# Refining a nanobody against a Companilactobacillus DUF1659 protein

Target sequence: MDWEKTSINLTMTNDKYAKGKMVRSFNNIVANPTKEQIDLLVEGLIMLSDGDAFLKAEIIKHDAMVTE

Starting nanobody (VHH): AVQLQASGGGFVQPGGSLRLSCAASGFTSDSPLEGWFRQAPGKEREFVSAILKVFDTTYYADSVKGRFTISRDNSKNTVYLQMNSLRAEDTATYYCARLDSPPRRRRRRRDDMDVWGQGTQVTVSS

Computed backbone of the complex, before any changes:
């Protein structure tokens, strides 16, 4: 198994969003993000936003397996 | 302990440019969130921009997006804020700040950072 890429989807909540939620996607991040690193990424979104709250993070890893 | 030294402020005409620097010294973490805030007289301190090295991610307040660029020189442990197309409303004291570890409770204030540098004055006037 060869790691290719990792992406993160962060779901933020705020009444100002059409369905109360907004998803921010970050592609091509480090292969194995730690909880502390993800928490810092979220803090950046909180600093940027007007009253956003963090709901969840979804980590998507793409691994390749080459068969003979 | 980490100390932050902000520099590069000054007087500039509208439409002009300045580059702010924030040099960190002392023991530093590998994955800090580093940012710039500003405060004009009589106003609350507001977020300007931030950079998270480990994910190569940048954040910009809407009021500065497209005009300001944040960057980092890892060899010098220095964060830069390139400010272009400056306007009178950009006049403020600019502070750099650093967050090395997330708080255990996420619902902190926007400006709840671990370390602050001293301010550097930016004045945009004709």
């Amino acid at each position: 198994m060869d790691w290719e890429k990792t992406s993160i989807n962060l779901t933020m909540t705020n009444d100002k969003y059409a369905k109360g939620k907004m998803v921010r996607s970050f592609n091509n991040i480090v292969a194995n993000p730690t909880k502390e690193q993800i928490d810092l990424l979220v803090e950046g979104l909180i600093m940027l936003s007007d009253g956003d709250a963090f709901l969840k993070a979804e980590i998507i890893k793409h691994d390749a397996m080459v068969t003979e | 302990a980490v100390q932050l030294q902000a520099s590069g402020g000054g007087f500039v005409q509208p439409g002009g440019s300045l580059r702010l620097s924030c040099a960190a010294s002392g023991f530093t973490s590998d994955s800090p969130l580093e940012g710039w805030f500003r405060q004009a007289p009589g106003k609350e301190r507001e977020f300007v921009s931030a950079i998270l090295k480990v994910f190569d991610t940048t954040y910009y307040a809407d009021s500065v997006k497209g005009r300001f660029t944040i960057s980092r020189d890892n060899s010098k442990n220095t964060v830069y804020l390139q400010m272009n197309s400056l306007r009178a409303e950009d006049t403020a004291t600019y502070y750099c700040a650093r967050l090395d570890s997330p708080p255990r409770r996420r619902r902190r204030r926007r400006d709840d950072m671990d370390v602050w540098g001293q301010g550097t004055q930016v004045t945009v006037s004709s």

The target is a DUF1659 domain-containing protein from Companilactobacillus, or possibly one domain of it. The site centres on a target helix that mixes hydrophobic residues (Leu40, Leu41, Leu45, Met47, Leu48) with acidic ones (Asp39, Glu43), beside a strand carrying Phe26 and a loop carrying Val30 and Pro33. The nanobody's CDR2 loop sits around target Leu41, while CDR3 lies along the helix past target Glu43 and Met47.

Residues are numbered sequentially along each chain, without an antibody numbering scheme. All structures and binding effects here are computed, not measured. Each candidate carries substitutions in the working design, the best nanobody so far, and is compared with it.

## 1. Ser31→Asn and Arg109→Tyr

Ser31→Asn in CDR1 and Arg109→Tyr in CDR3 are together predicted to be very harmful. Ser31 only grazes target Gln37 and Leu40, and Arg109 has no stable partner. The candidate cannot be placed reliably on the target, so contacts cannot explain the loss. The starting nanobody remains the working design.

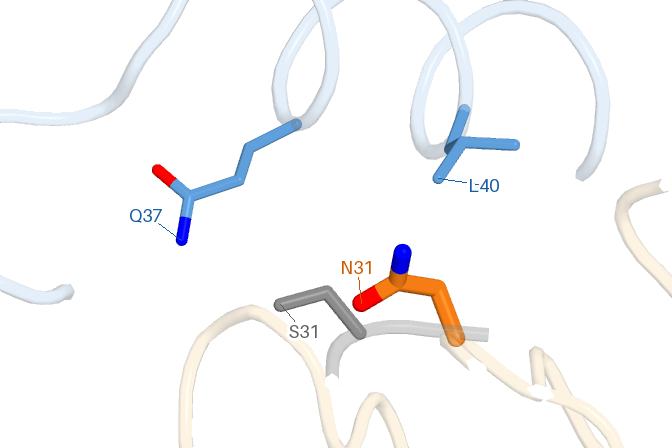
Ser31→Asn near target Gln37 and Leu40, with the old side chain gray, the new one orange and target residues blue. The close-ups each come from a single predicted structure, whose polar contacts are dashed; the text follows the consensus of the predictions, so the two can differ.

## 2. Thr57→Val, Arg109→Tyr and Asp111→Ser

With Thr57→Val in CDR2 and Arg109→Tyr and Asp111→Ser in CDR3, predicted affinity rises. Valine keeps threonine's contacts with target Phe26 and Leu41 while offering these hydrophobic residues a methyl in place of a hydroxyl. Tyr109 brushes target Ile46.

Where Asp111 had no lasting contact, Ser111 hydrogen-bonds to target Glu43 and rests against Met47. Binder Arg106 also gains a salt bridge to that glutamate. Removing a negative charge near an acidic helix plausibly helps, although no substitution is tested alone here. All three are carried forward.

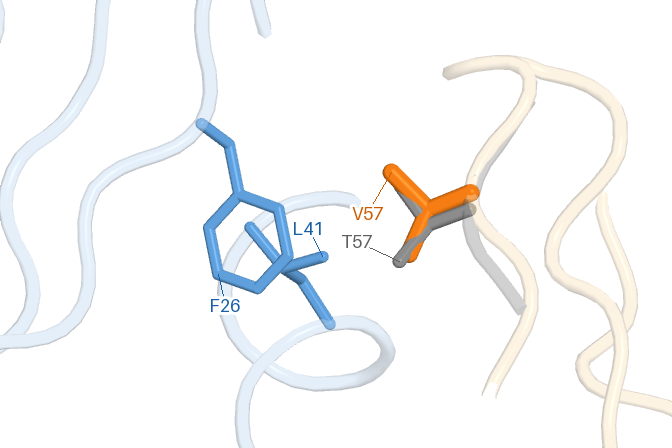
Thr57→Val beside target Phe26 and Leu41.

## 3. Asp112→Asn

Asp112→Asn in CDR3 leaves predicted binding essentially unchanged. The aspartate has no steady partner, whereas asparagine lies against target Glu43 and hydrogen-bonds to it. Binder Arg106 adds a hydrogen bond to the backbone of target Asp39. New polar contacts need not bring a net gain, perhaps because they replace bonds to water. The substitution is not kept.

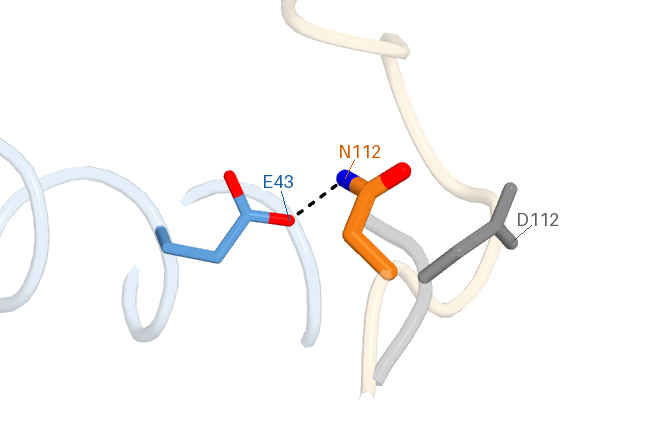
Asp112→Asn with target Glu43.

## 4. Phe55→Ile and Tyr59→Leu

The CDR2 pair Phe55→Ile and Tyr59→Leu is predicted to strengthen binding. Ile55 gives up the ring's contacts with target Ile29 and Leu41, retains Val30, Pro33 and Gln37, and forms a main-chain hydrogen bond with the Val30 backbone. Leu59 loses tyrosine's hydrogen bond to the target Leu41 backbone and its contact with Leu48, but nestles among target Phe26, Leu41, Gly44 and Leu45.

CDR3 adjusts too: Tyr109 hydrogen-bonds to target Asp39, and Arg110 gains a backbone hydrogen bond with target Glu43, while binder Leu33 and Pro102 lose some packing. The smaller aliphatic side chains may let the nanobody settle more favorably. Both join the working design.

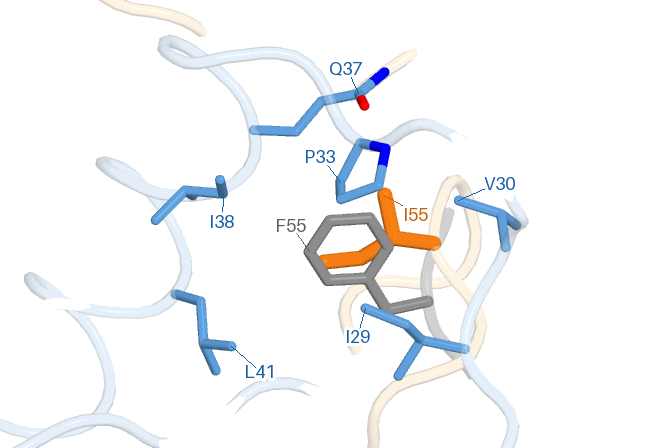
Phe55→Ile among target Ile29, Val30, Pro33, Gln37 and Leu41.

## 5. Thr58→Asp, Arg106→Gly and Tyr109→Met

Combining Thr58→Asp, Arg106→Gly and Tyr109→Met makes the modelled interface deteriorate sharply. CDR2 position 58 skims target Phe26 either way, and Gly106 loses arginine's light contact with target Glu43. Tyr109 had hydrogen-bonded to target Asp39 and lain across Asp39, Val42, Glu43, Ile46 and Phe54; methionine holds none of these. Binder Arg110 also loses its salt bridge to target Glu43. The missing tyrosine is a likely contributor, though the effects cannot be separated. The working design stands.

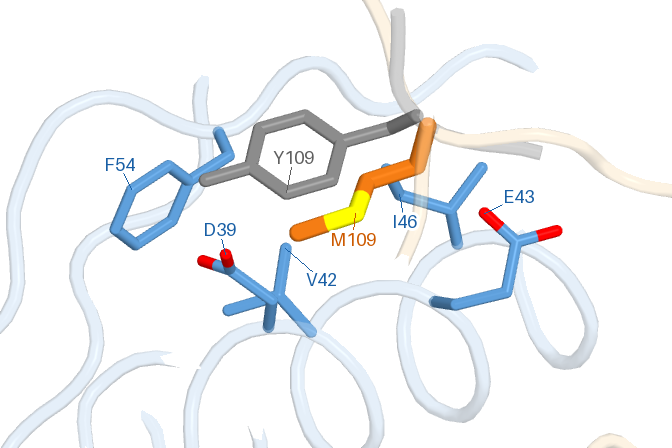
Tyr109→Met with target Asp39, Val42, Glu43, Ile46 and Phe54.

## 6. Leu52→Gly

Leu52→Gly in CDR2 is predicted to weaken binding greatly. Leucine sits against target Leu40 and Leu41, and with glycine no dependable binding arrangement emerges. Deleting the side chain probably leaves a gap in the hydrophobic interface and may loosen the loop. Leu52 stays.

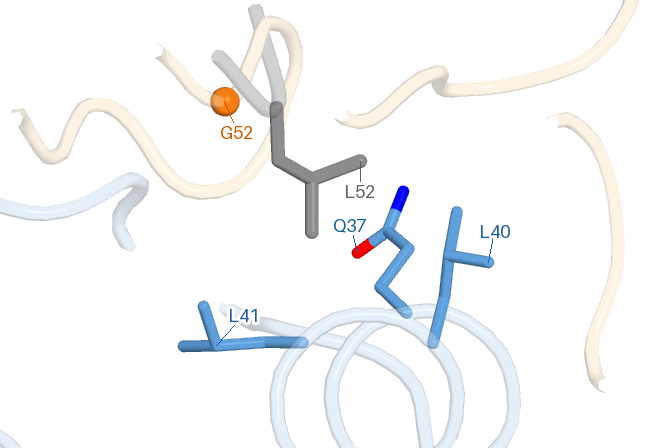
Leu52→Gly near target Gln37, Leu40 and Leu41.

## 7. Arg110→Asn

After Arg110→Asn in CDR3, predicted affinity falls. Arginine engages target Glu43 through packing, a salt bridge and a backbone hydrogen bond. Asparagine instead makes a main-chain hydrogen bond with target Met47, and binder Tyr109 loses its hold on target Asp39 and Val42. The long, positive side chain appears both to match the acid and to help position its neighbour, and it is retained.

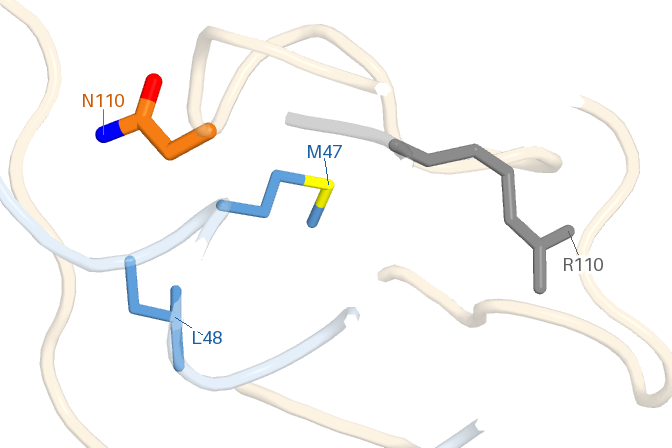
Arg110→Asn near target Met47 and Leu48, with the old binder overlaid on the new pose.

## 8. Val57→Tyr

Val57→Tyr is predicted to be severely harmful. In CDR2, valine fits against target Phe26 and Leu41, whereas the tyrosine candidate has no trustworthy placement. Since the similarly sized threonine and valine both fit here, the ring may simply be too large. The working design keeps valine.

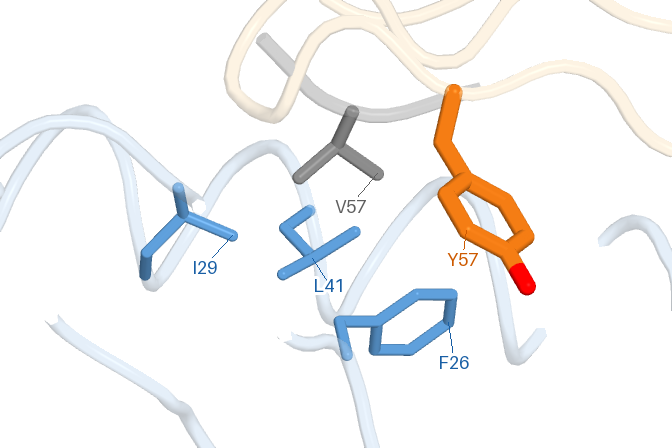
Val57→Tyr beside target Phe26, Ile29 and Leu41.

## 9. Ser31→Arg

With Ser31→Arg in CDR1, predicted binding is reduced. Serine grazes target Gln37 and Leu40, and arginine grazes only the latter. Farther away, binder Tyr109 lets go of target Asp39 and binder Leu59 of target Leu45, although binder Pro102, Pro103 and Ser111 gain contacts with the helix's acids. Bulk at this edge may shift the whole nanobody. The candidate is set aside.

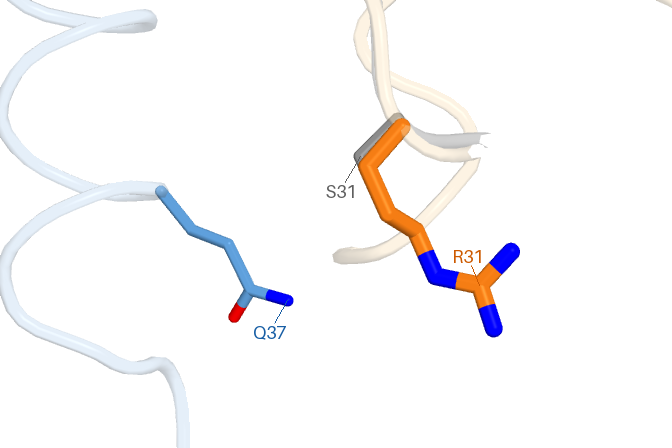
Ser31→Arg with target Gln37.

## 10. Leu59→Ile and Tyr109→Lys

Leu59→Ile and Tyr109→Lys are jointly predicted to weaken binding. Ile59 keeps only target Phe26 from leucine's partners. Lys109 finds no stable contact despite the nearby acids, and binder Arg110 loses its packing and backbone hydrogen bond with target Glu43. Both substituted positions lose contacts, so this candidate cannot show which matters more. Neither is adopted.

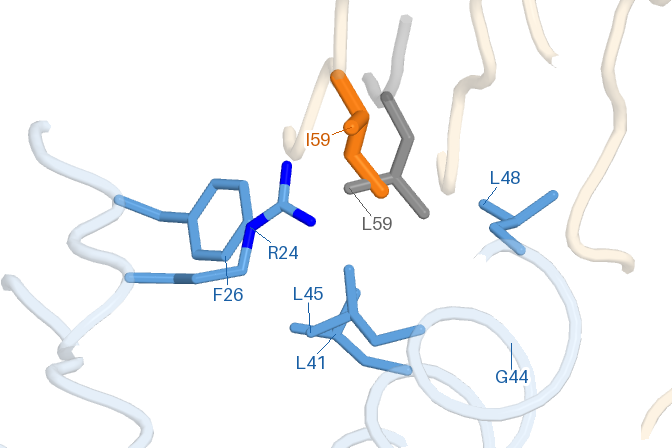
Leu59→Ile among target Phe26, Leu41, Gly44, Leu45 and Leu48.

## 11. Pro102→Arg, Ser111→Phe and Asp112→Val

When CDR3 takes Pro102→Arg, Ser111→Phe and Asp112→Val, the modelled interface deteriorates. Position 102 has no lasting contact before or after, and position 112 still just reaches target Met47. Phe111 packs against target Ile46, which serine only brushed. However, binder Leu52 loses target Leu40, and binder Leu59 loses target Leu41 and Gly44. A local gain may thus come at the expense of CDR2's seating. The working design is unchanged.

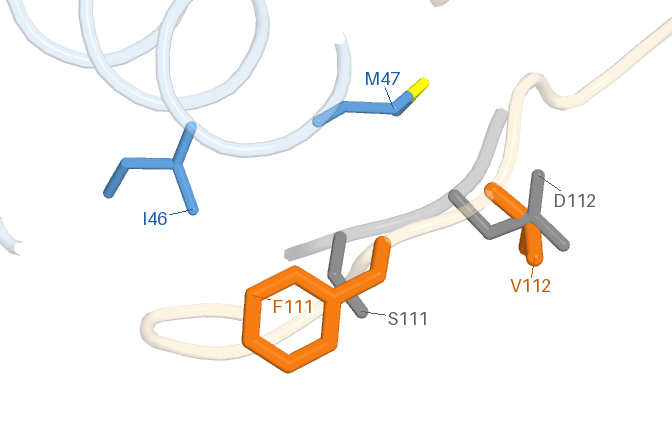
Ser111→Phe and Asp112→Val near target Ile46 and Met47.

## 12. Asp112→Asn

Asp112→Asn, now in a design containing Ile55 and Leu59, is predicted to be helpful. Either residue makes only glancing contact with target Met47, but binder Phe37 now packs against that methionine, and binder Arg106 gains a salt bridge to target Glu43. Removing a negative charge may free the arginine-rich loop to engage the acidic helix. The same substitution made no clear difference in candidate 3, so its value seems to depend on the surrounding design. Asn112 is carried forward.

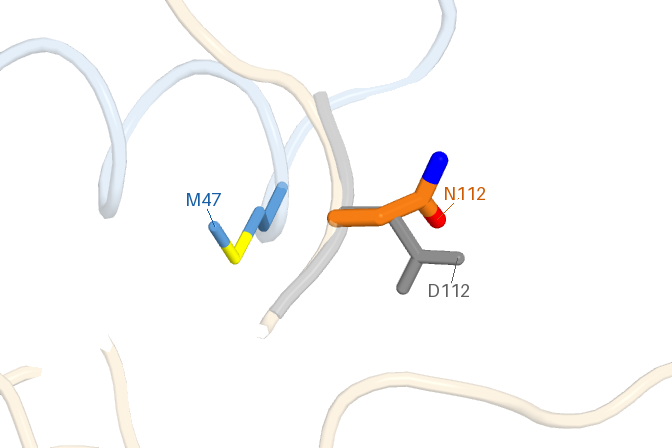
Asp112→Asn with target Met47.

## 13. Tyr109→Arg

Tyr109→Arg restores the starting residue, and predicted affinity falls. Tyrosine's broad packing and hydrogen bond to target Asp39 give way to a faint contact with target Ile46. Binder Arg110 also disengages from target Glu43. This single substitution isolates the value of Tyr109, suggesting that a flat ring with a hydroxyl suits this patch better than another positive charge. Tyrosine stays.

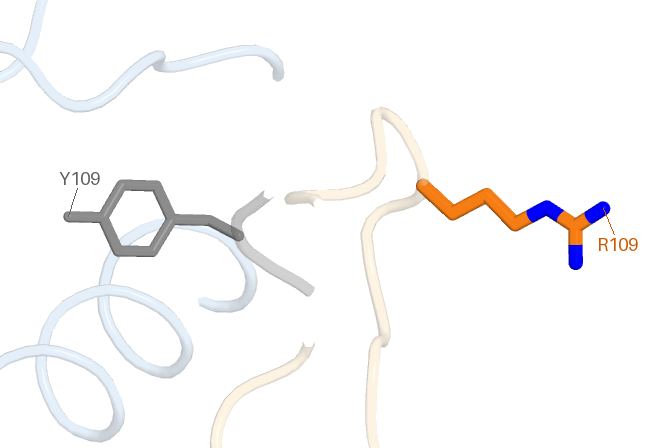
Tyr109→Arg, with the old binder superimposed on the new pose and no target residue close enough to draw.

## 14. Tyr109→Pro and Met113→Glu

With Tyr109→Pro and Met113→Glu in CDR3, predicted binding is greatly reduced. Proline keeps none of tyrosine's contacts, and glutamate loses methionine's packing against target Met47. The salt bridge from binder Arg106 to target Asp39 also disappears. Proline may distort the loop, while glutamate brings negative charge to a hydrophobic spot on an acidic helix; either could contribute. Both are discarded.

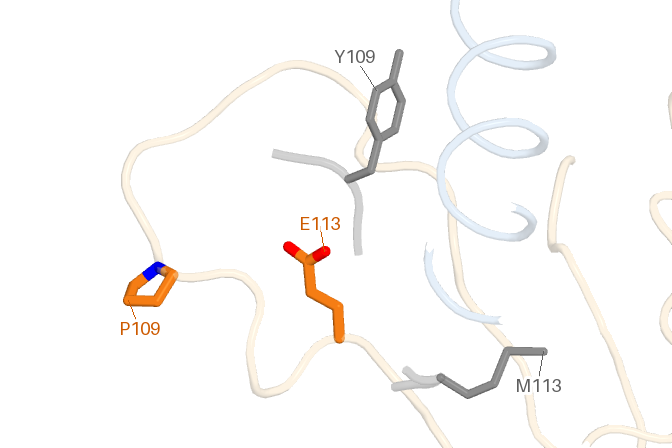
Tyr109→Pro and Met113→Glu, with the old binder overlaid on the new pose and no target residue within drawing range.

## 15. Ser101→Tyr and Arg110→His

The CDR3 substitutions Ser101→Tyr and Arg110→His are predicted to be strongly harmful together. Tyr101 packs against target Glu36 and Leu40, where serine hardly reached Leu40. His110, however, trades arginine's grip on target Glu43 for a slight touch on Met47. Histidine is shorter and mostly neutral, so the result fits the lesson of candidate 7, though the added tyrosine may share responsibility. The working design stands.

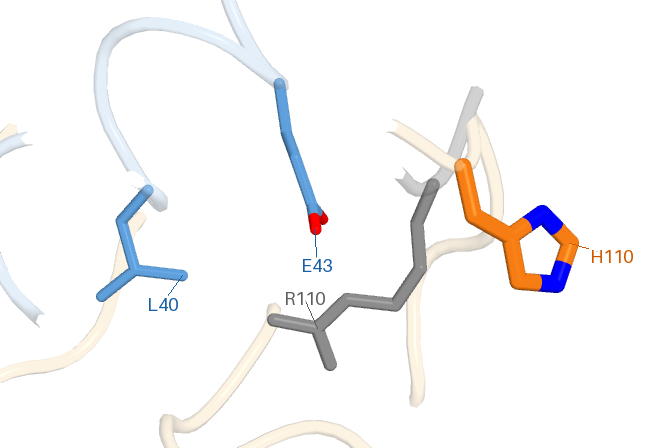
Arg110→His with target Leu40 and Glu43.

## 16. Arg106→Asn, Arg108→Met and Tyr109→Arg

Under Arg106→Asn, Arg108→Met and Tyr109→Arg, predicted affinity falls steeply. None of the new residues holds the target. Gone are Arg106's salt bridges to target Asp39 and Glu43, Arg108's light contact with that glutamate, and all of Tyr109's interactions. The drop exceeds that for Tyr109→Arg alone, suggesting that at least one of the replaced arginines matters, more plausibly Arg106. Nothing is carried forward.

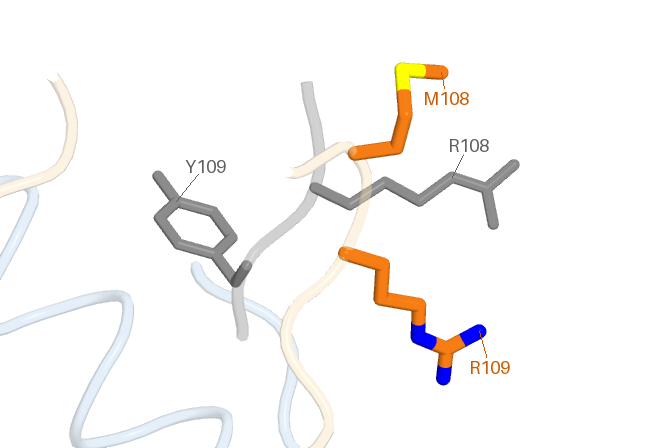
Tyr109→Arg and Arg108→Met, with the old binder laid over the new pose and no target residue near enough to show.

## 17. Leu33→Glu and Val54→Tyr

Pairing Leu33→Glu in CDR1 with Val54→Tyr in CDR2 makes the modelled interface deteriorate markedly. Leu33 only skims target Leu40 and Gly44, whereas Glu33 presses against Leu40. Tyr54 keeps valine's packing with target Gln37 and adds a backbone hydrogen bond. Meanwhile, binder Ile55 shifts its packing from target Val30 to Ile29, and binder Arg106 loses its salt bridge to target Asp39. A carboxylate beside leucine may be costly, or the larger ring may displace CDR2. Neither is kept.

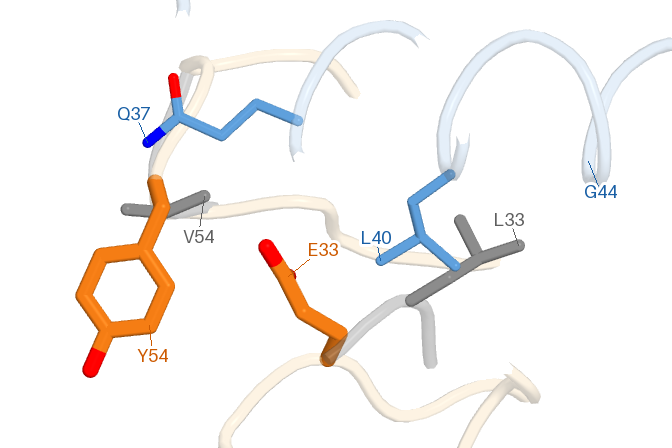
Val54→Tyr and Leu33→Glu near target Gln37, Leu40 and Gly44.

## 18. Leu59→Ile and Arg108→Ser

Leu59→Ile with Arg108→Ser is predicted to be roughly harmless. Ile59 again contacts only target Phe26, and Ser108 loses a marginal contact with target Glu43. Other packing is lost too, but new contacts, including binder Phe37 with target Leu48 and binder Asp56 with target Val30, may compensate. This tolerance points to Tyr109→Lys as the likelier problem in candidate 10. With no clear gain, the working design stays.

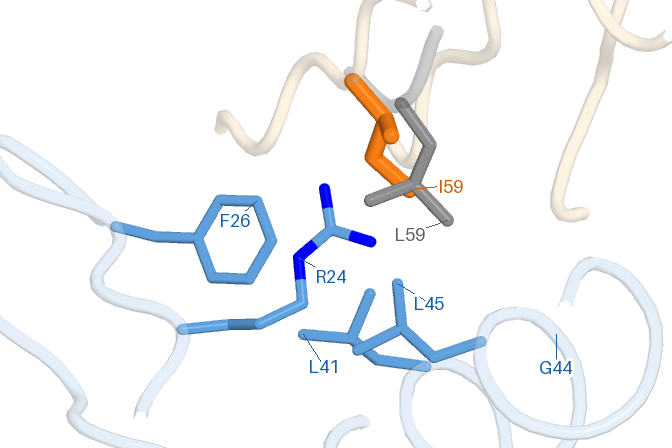
Leu59→Ile among target Arg24, Phe26, Leu41, Gly44 and Leu45.

## The final design

Candidate 12 is the best overall, with predicted binding far stronger than at the start. It carries Phe55→Ile, Thr57→Val, Tyr59→Leu, Arg109→Tyr, Asp111→Ser and Asp112→Asn.

Final sequence: AVQLQASGGGFVQPGGSLRLSCAASGFTSDSPLEGWFRQAPGKEREFVSAILKVIDVTLYADSVKGRFTISRDNSKNTVYLQMNSLRAEDTATYYCARLDSPPRRRRRYRSNMDVWGQGTQVTVSS

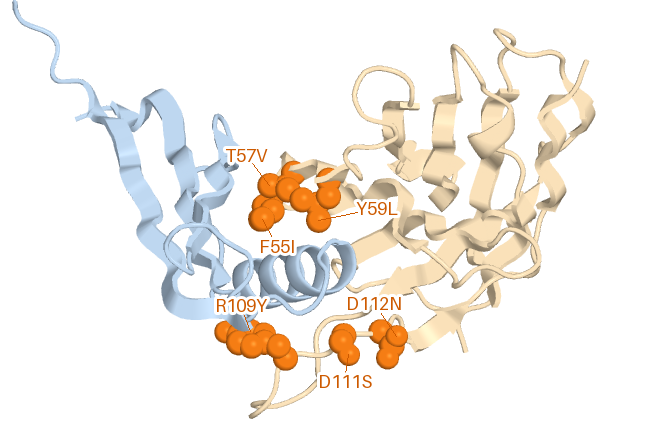
The final complex, with the target pale blue, the binder pale orange and side chains that differ from the start as orange spheres.

## What this target wants from a binder

Around target Phe26, Leu40, Leu41 and the adjoining loop, the predictions favor an aliphatic CDR2: leucine at 52, a compact residue such as valine at 57, and Ile55 with Leu59, which were introduced as a pair. Isoleucine appears tolerable at 59. Binder Phe37, Phe47 and Met113 cover target Met47, though none was tested alone.

Along the helix's acidic stretch, they favor tyrosine at binder position 109, for packing and a hydrogen bond to target Asp39, and arginine at 110, and probably 106, for salt bridges. Small neutral polar residues appear preferable to aspartate at binder positions 111 and 112, depending on context.

The predictions argue against removing the binder's side chain at 52, adding bulk at 57 or 31, or replacing Tyr109 or Arg110. New acidic residues appeared only in much poorer candidates, always alongside other changes. Yet extra positive charge is not enough: it seems to pay only where it reaches a target acid while preserving the surrounding packing.